Student: The target is a bacterial GmrSD restriction endonuclease C-terminal domain-containing protein: MKNTRTAHGSLAAVAALLLGASLTGCDPVANALEGISPVPGGAADVPASGQGADRALRQLDDLPVKGRAPKTGYSRQEFGPAWSDTDHNGCDTRNDILARDLANETFKPGTNNCVVASGTLADRYTGTTIRFVRGEGTSSQVQIDHIVPLSDAWQKGAQQLTADQRKELANDPLNLMAADGPTNSAKGDKDAATWLPPNKPFRCEYVSRQVEVKAKYRLWVTKAEHDAIAGILAGCG

The starting binder is a nanobody: QLQLVESGGGLVQAGGSMRLSCAASRNIEFYTMGWHRQAPGKQRELVAKISLGFTFYADSVKGRFTISRDNTKNTVYLQMNSLKVEDTAVYYCAAAPSGNPFAYWGQGTQVTVSS

Predicted complex (target, then binder):
Amino acid sequence: MKNTRTAHGSLAAVAALLLGASLTGCDPVANALEGISPVPGGAADVPASGQGADRALRQLDDLPVKGRAPKTGYSRQEFGPAWSDTDHNGCDTRNDILARDLANETFKPGTNNCVVASGTLADRYTGTTIRFVRGEGTSSQVQIDHIVPLSDAWQKGAQQLTADQRKELANDPLNLMAADGPTNSAKGDKDAATWLPPNKPFRCEYVSRQVEVKAKYRLWVTKAEHDAIAGILAGCG
Amino acid sequence: QLQLVESGGGLVQAGGSMRLSCAASRNIEFYTMGWHRQAPGKQRELVAKISLGFTFYADSVKGRFTISRDNTKNTVYLQMNSLKVEDTAVYYCAAAPSGNPFAYWGQGTQVTVSS
Repeated sequence: MKNTRTAHGSLAAVAALLLGASLTGCDPVANALEGISPVPGGAADVPASGQGADRALRQLDDLPVKGRAPKTGYSRQEFGPAWSDTDHNGCDTRNDILARDLANETFKPGTNNCVVASGTLADRYTGTTIRFVRGEGTSSQVQIDHIVPLSDAWQKGAQQLTADQRKELANDPLNLMAADGPTNSAKGDKDAATWLPPNKPFRCEYVSRQVEVKAKYRLWVTKAEHDAIAGILAGCG
Repeated sequence: QLQLVESGGGLVQAGGSMRLSCAASRNIEFYTMGWHRQAPGKQRELVAKISLGFTFYADSVKGRFTISRDNTKNTVYLQMNSLKVEDTAVYYCAAAPSGNPFAYWGQGTQVTVSS
């Protein structure tokens, strides 16, 4: 199994329509940037380079390879309250990630731009576009996913962390992403050996983020997980 | 909301080098950042982009241009080497949240490569 492809070669190397049904309607965003047209195909259509894969492979090589620790003692509470304001910006983590990951977002008045009211998610797990609208029947269509699931992390080193470190892991923007609710539910607590995003072009970035989180918090991988991640990374680029 | 401001453009002789900077008004670590350019009479084209360390370059600039970012300064760079007259364009910094098309754009900076 290759641990790295090469030492770093630093290579030398913007909106048509975010609203799917609105080509015929009022598309006010397209008018705001007259003379500056978005490139067709957008950001997600461009394949990743091999530089990110090489970094991720090096990080993966440094992770311990171990079996799962017992799940005994796991509860969500071991990772602190849901969606803390860990960066002390006055906004909770859920709203910080929504504001980061949605396009054309709006905010609830009187909330200092903390509470996201609506926006558009180009969901990376499915490759489809989802409208987010805050509401009792609609908010769950977009969930904030832990890219390394907390139960999986518990079984792979997080039970050895302090309570504060587990709280950081659960609220770390590196480990968080807005995602399609049903797809996030289907992922559950699975690792890369048992679940990968259906949206194959995202898989390189997905496993790279898992490796980076695991390196940051001193978590390990199982052999099956290691081999699955390495297999994905070998095809990146 | 996210605001992008380019700098570093200007006049340069063919064969020369230039670095463009794009300052962002907030953290860009998890955005896809890109540089686009528009030559006179041409459509705007993607030149380079970077997402979580993964980079892409248009064939016309591969090997000559390098995109990079400094998350501590909320800044993305385009290093342009071995410049050619056909690189003359207005260069735009752009940002895309999580898989979206590029949604935030700078005002552009002119690069003129003289022979």

How does it sit on the target?

Tutor: With each chain numbered sequentially, not by an antibody scheme, CDR1's Phe30 rests against target Arg100, Pro173, Leu174 and Arg209. In CDR2, Ser51 hydrogen-bonds to target Glu205, while Leu52 and Phe54 lie against helical surfaces. CDR3 meets the target around Asp101 and Ala122. These structures, and every effect on binding I describe, come from computation rather than measurement.

Student: Does binding survive Leu52 to Thr with Gly99 to Ser?

Tutor: No, it is predicted to weaken sharply. Binder Leu52 leans on target Glu205 and Arg209, while binder Gly99 only grazes target Ala122 and Arg124. The variant has no reliable pose. Shorter, more polar threonine may cover the helix poorly, but either mutation could be responsible.

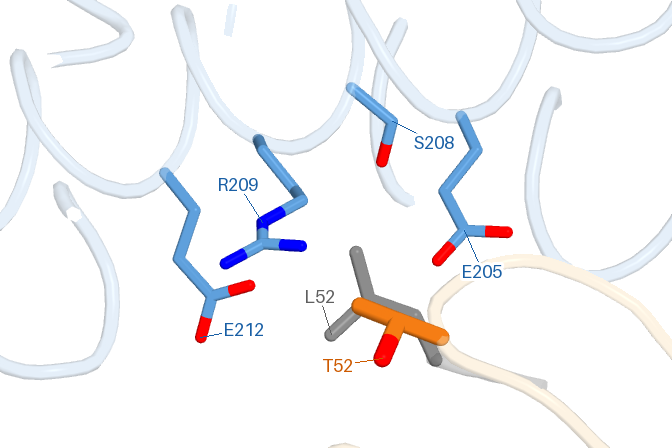
Leu52 to Thr on the parent's pose, with the old side chain gray, the new one orange, and target residues including Glu205 and Arg209 blue. In every panel, a dashed line is a polar contact in that particular model; the description keeps to bonds found in a majority of the models.

Student: Can you tell me whether Leu52 to Phe with Tyr104 to Arg improves or worsens binding?

Tutor: It greatly improves predicted binding, and this variant becomes the parent. In a shifted pose, binder Phe52 keeps target Glu205 and Arg209 and adds Leu174 and Ser208, plausibly because its ring covers more surface. Binder Tyr104 only brushes target Glu105, and its replacement has no steady partner here. The contacts point toward the ring, though the mutations aren't separated.

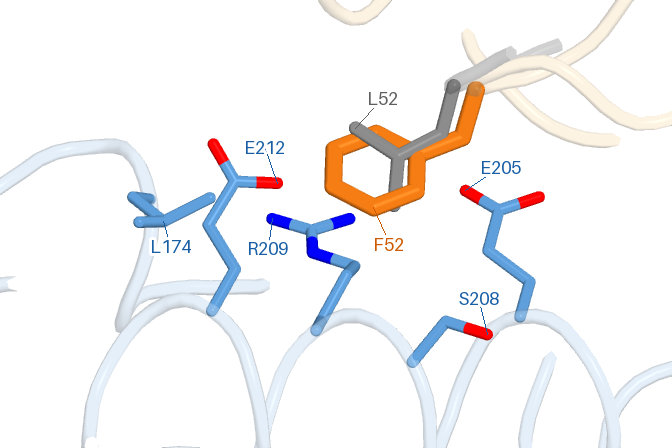
Leu52 to Phe beside target Leu174, Glu205, Ser208 and Arg209.

Student: What verdict would you give Phe30 to Gln?

Tutor: Unfavourable; predicted binding goes down. Glutamine hydrogen-bonds to target Arg100 and still touches Pro173, but gives up Leu174 and Arg209. The binder shifts, and its Glu29 gains a salt bridge to target Lys216. The new polar contacts apparently can't repay the lost aromatic packing, so phenylalanine stays.

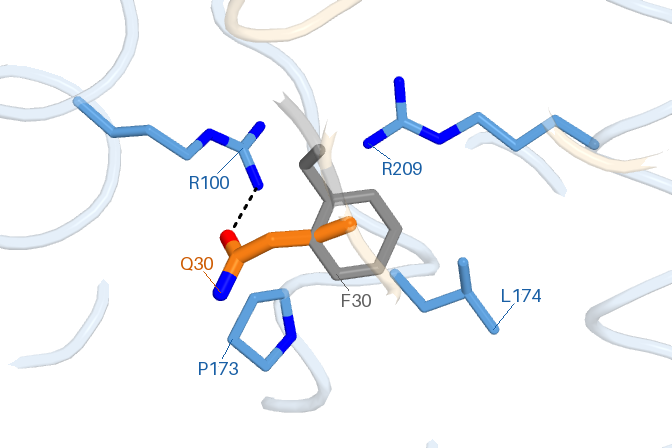
Phe30 to Gln among target Arg100, Pro173, Leu174 and Arg209.

Student: I only have budget for variants that improve binding. Does Glu29 to Thr with Phe54 to Leu qualify?

Tutor: It doesn't; computed binding falls steeply, with no dependable pose. Binder Glu29 sits near target Glu212, so removing its like charge looks reasonable. But binder Phe54 spans target Ala48, Gly52, Ala53, Cys204, Glu205 and Ser208. Leucine may be too small to bridge those two helices, though its effect isn't isolated.

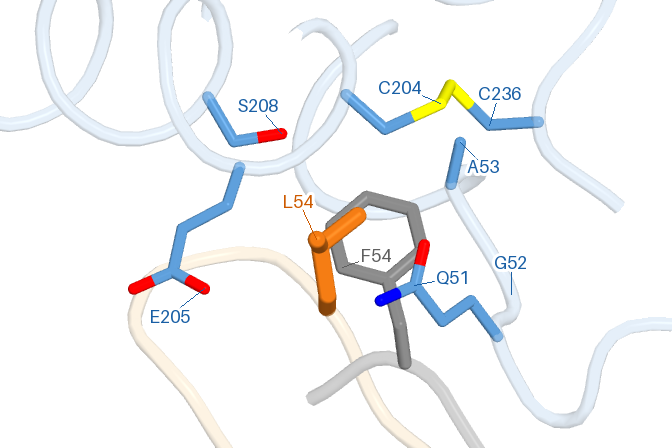
Phe54 to Leu near target Gly52, Ala53, Cys204 and Ser208.

Student: Would the binder bind better or worse after Gly99 to Ala with Pro101 to Thr?

Tutor: Neither; it is predicted to be similar, and the parent stays. Both CDR3 positions touch the target lightly at most, before and after. As the pose shifts, binder Phe56 gains contact with target Val46, while binder Asn100 loses its hydrogen bond to target Asp101. Such exchanges may cancel out.

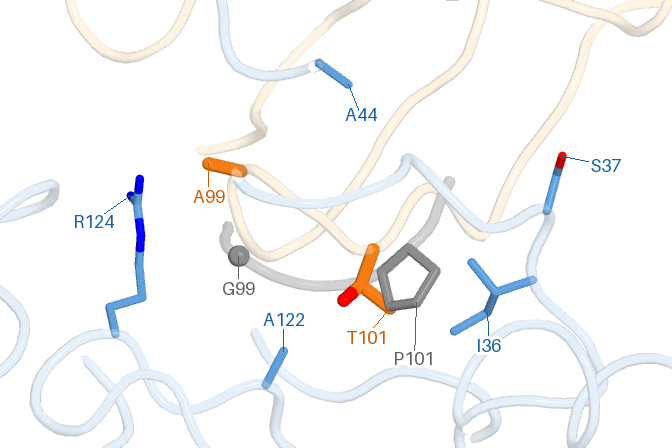
Gly99 to Ala and Pro101 to Thr near target Ile36, Ala122 and Arg124.

Student: Would Asn100 to Gly help or hurt the interaction?

Tutor: Help, according to the prediction, and this becomes the parent. The asparagine hydrogen-bonds to the backbone of target Asp101 and Ala122, whereas glycine makes only glancing contacts. However, the pose adjusts, and binder Gly99 gains a backbone-to-backbone hydrogen bond with target Ala122. Glycine's flexibility may let the loop settle against that strand.

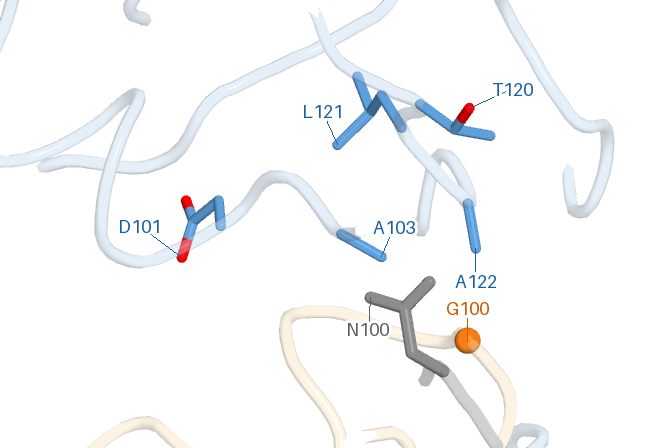
Asn100 to Gly beside target Asp101, Ala103 and Ala122.

Student: Does binding survive Pro97 to Trp with Arg104 to His?

Tutor: No, it is expected to weaken severely, and no convincing pose emerges. Binder Pro97 fits against target Asp101, Leu102 and Ala103, and in this parent Arg104 forms a salt bridge with target Glu105. Tryptophan may crowd the proline's site, and mostly uncharged histidine may forfeit the bridge. Either could explain the loss.

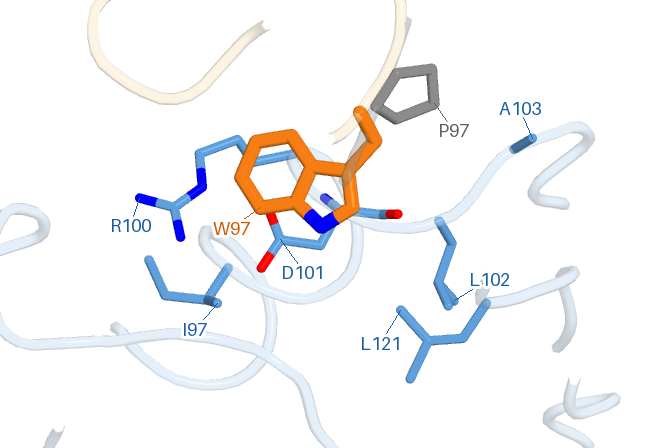
Pro97 to Trp laid onto the parent's pose, near target Asp101, Leu102 and Ala103.

Student: Does Phe52 to Ser with Gly99 to Glu improve or worsen binding?

Tutor: It worsens predicted binding greatly, leaving the pose uncertain. Serine removes the ring covering target Leu174 and the helix around Arg209. Glutamate adds bulk and charge where the binder's backbone bonds to target Ala122. This pair alone can't tell us which matters more.

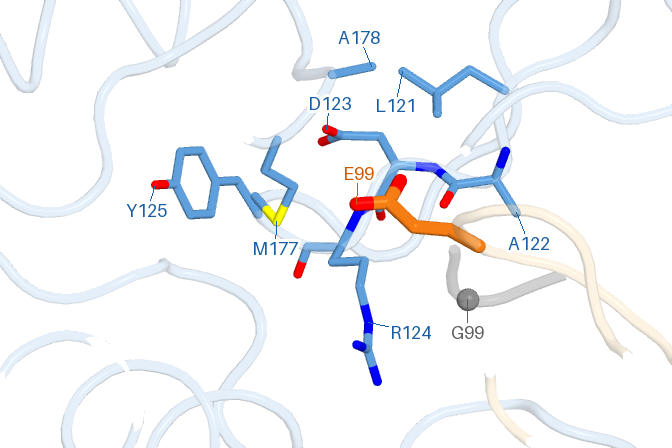
Gly99 to Glu laid onto the parent's pose, near target Ala122, Asp123 and Arg124.

Student: What is your verdict on Phe52 to Ser alone?

Tutor: Very unfavourable; modelled binding drops far below the parent's. The ring touches target Leu174, Glu205, Ser208, Arg209 and Glu212, and with serine the binder can't be placed reliably. This mutation is damaging enough by itself, so the previous variant says little about glutamate at binder position 99.

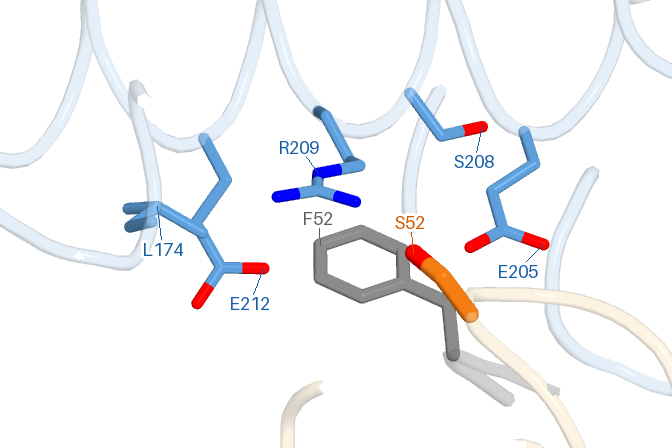
Phe52 to Ser laid onto the parent's pose, beside target Leu174, Glu205 and Arg209.

Student: Does Pro97 to Ile with Gly100 to Tyr qualify for my budget?

Tutor: It doesn't; predicted binding goes down a long way. Isoleucine keeps the proline's partners, and tyrosine lies against target Ala103 and Ala122. Yet the binder shifts, losing backbone hydrogen bonds from its Thr55 to target Ser49 and its Gly99 to target Ala122. Added bulk at either position may displace it.

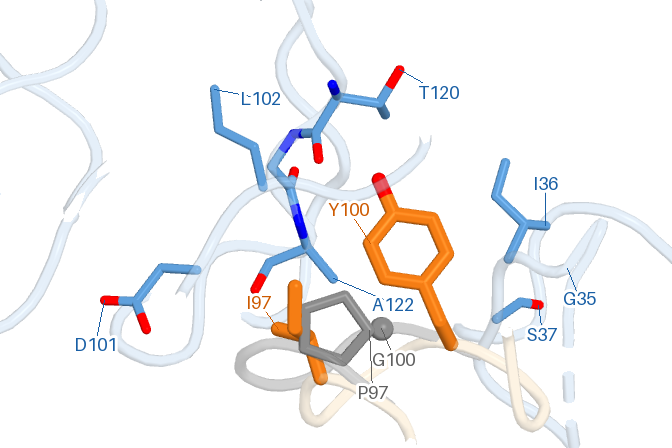
Pro97 to Ile and Gly100 to Tyr near target Asp101, Leu102 and Ala122.

Student: Would binding be better or worse after Phe52 to Ser with Pro101 to Thr?

Tutor: Much worse, the prediction suggests, with no trustworthy pose. Binder Pro101 only skims target Ala43. Losing the ring against the target helix is sufficient to explain the result, and threonine doesn't rescue it.

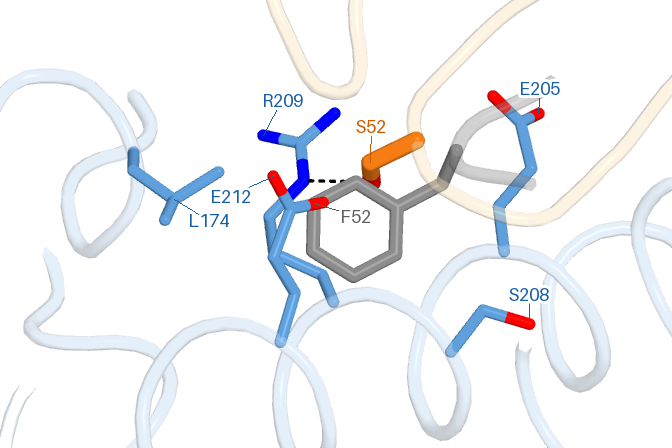
Phe52 to Ser with target Leu174, Glu205, Ser208 and Arg209.

Student: Would Phe52 to Glu help or hurt?

Tutor: Hurt, and heavily, in computed binding. Glutamate might seem a partner for target Arg209, but the ring it replaces also touches target Glu205 and Glu212. With no settled pose to inspect, I can only infer that repulsion adds to the lost packing.

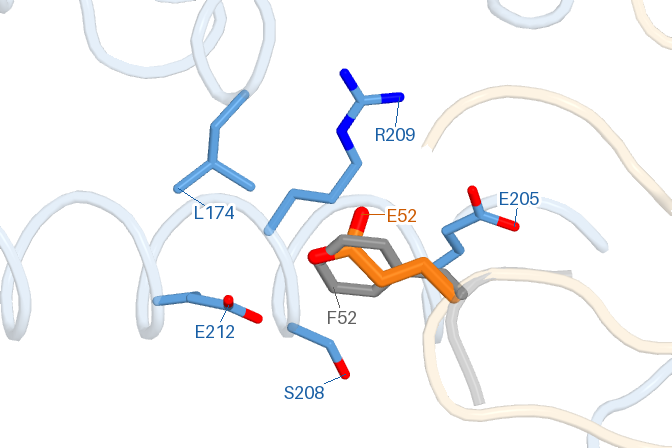
Phe52 to Glu laid onto the parent's pose, near target Glu205, Arg209 and Glu212.

Student: Does binding survive Thr32 to Glu intact?

Tutor: No, it is predicted to weaken greatly. Binder Thr32 rests on target Ala43, while glutamate finds no lasting contact. The pose moves, and the binder's Lys49, Gly99 and Phe102 lose their respective contacts with target Ala44, Ala122 and Gly42. A long, charged side chain seems to fit poorly beside this target loop.

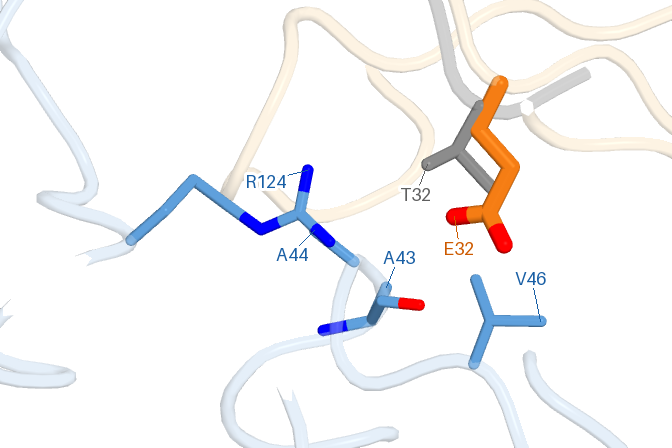
Thr32 to Glu near target Ala43, Ala44, Val46 and Arg124.

Student: Can you tell me whether Ser51 to Ala improves or worsens binding?

Tutor: It worsens expected binding sharply. Alanine lacks the hydroxyl that hydrogen-bonds to target Glu205 and hardly reaches that residue. The binder also shifts, losing hydrogen bonds to the backbone of target Ala44 and Ala122. That hydroxyl probably helps align the wider interface.

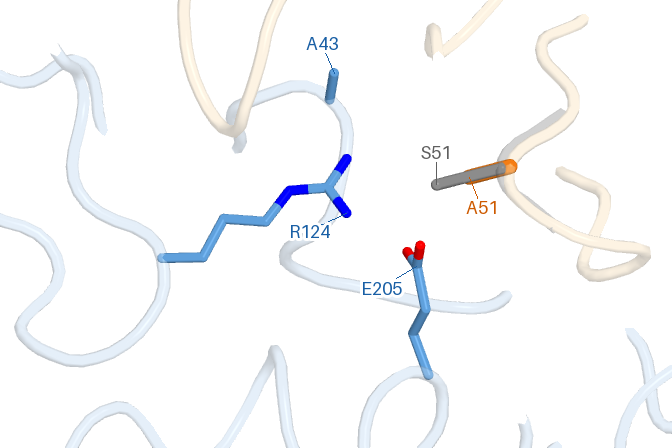
Ser51 to Ala with target Ala43, Arg124 and Glu205.

Student: What verdict would you give Phe30 to Trp with Phe54 to Asn?

Tutor: Strongly unfavourable; predicted binding plunges, and no clear pose remains. Tryptophan may be too large for the site by target Pro173 and Leu174, while asparagine puts a small polar group where a ring bridges two target helices. Their effects can't be separated here.

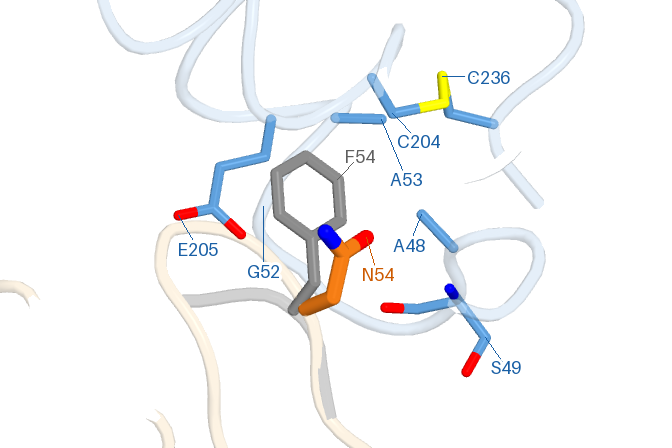
Phe54 to Asn laid onto the parent's pose, near target Ala48, Gly52, Ala53 and Cys204.

Student: Which design ranks best overall?

Tutor: The one carrying Leu52 to Phe, Asn100 to Gly and Tyr104 to Arg, predicted to bind far better than the start: QLQLVESGGGLVQAGGSMRLSCAASRNIEFYTMGWHRQAPGKQRELVAKISFGFTFYADSVKGRFTISRDNTKNTVYLQMNSLKVEDTAVYYCAAAPSGGPFARWGQGTQVTVSS

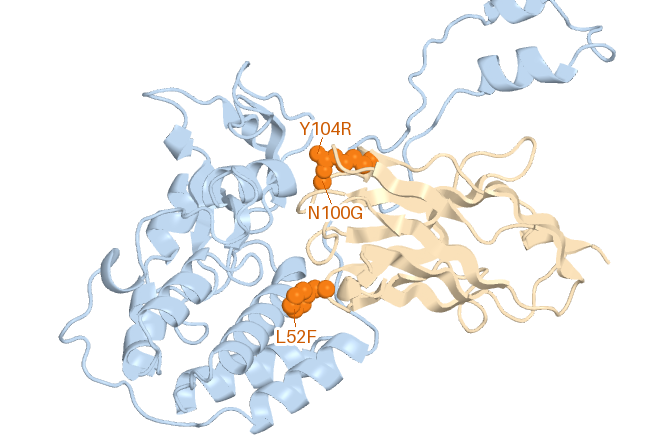
The whole final complex, with the target pale blue, the binder pale orange, and side chains that differ from the start as orange spheres.

Student: So what does this target want from a binder?

Tutor: The predictions favour phenylalanine at binder positions 30 and 52, covering the surface around target Leu174 and Arg209, and a serine hydroxyl at binder position 51 for target Glu205. They also favour compact Thr32 on the binder, and glycine at its position 100, which seems to let CDR3 bond backbone to backbone with target Ala122. Binder Phe54, Pro97 and Arg104 look worth keeping, although that evidence comes from paired mutations.

On the binder, avoid small polar or acidic residues at 52, glutamine at 30, glutamate at 32 and losing the hydroxyl at 51, and be wary of extra bulk at 97 and 100. Even along the target's charged helix, the predictions favour broad aromatic packing beside a well-placed hydrogen bond.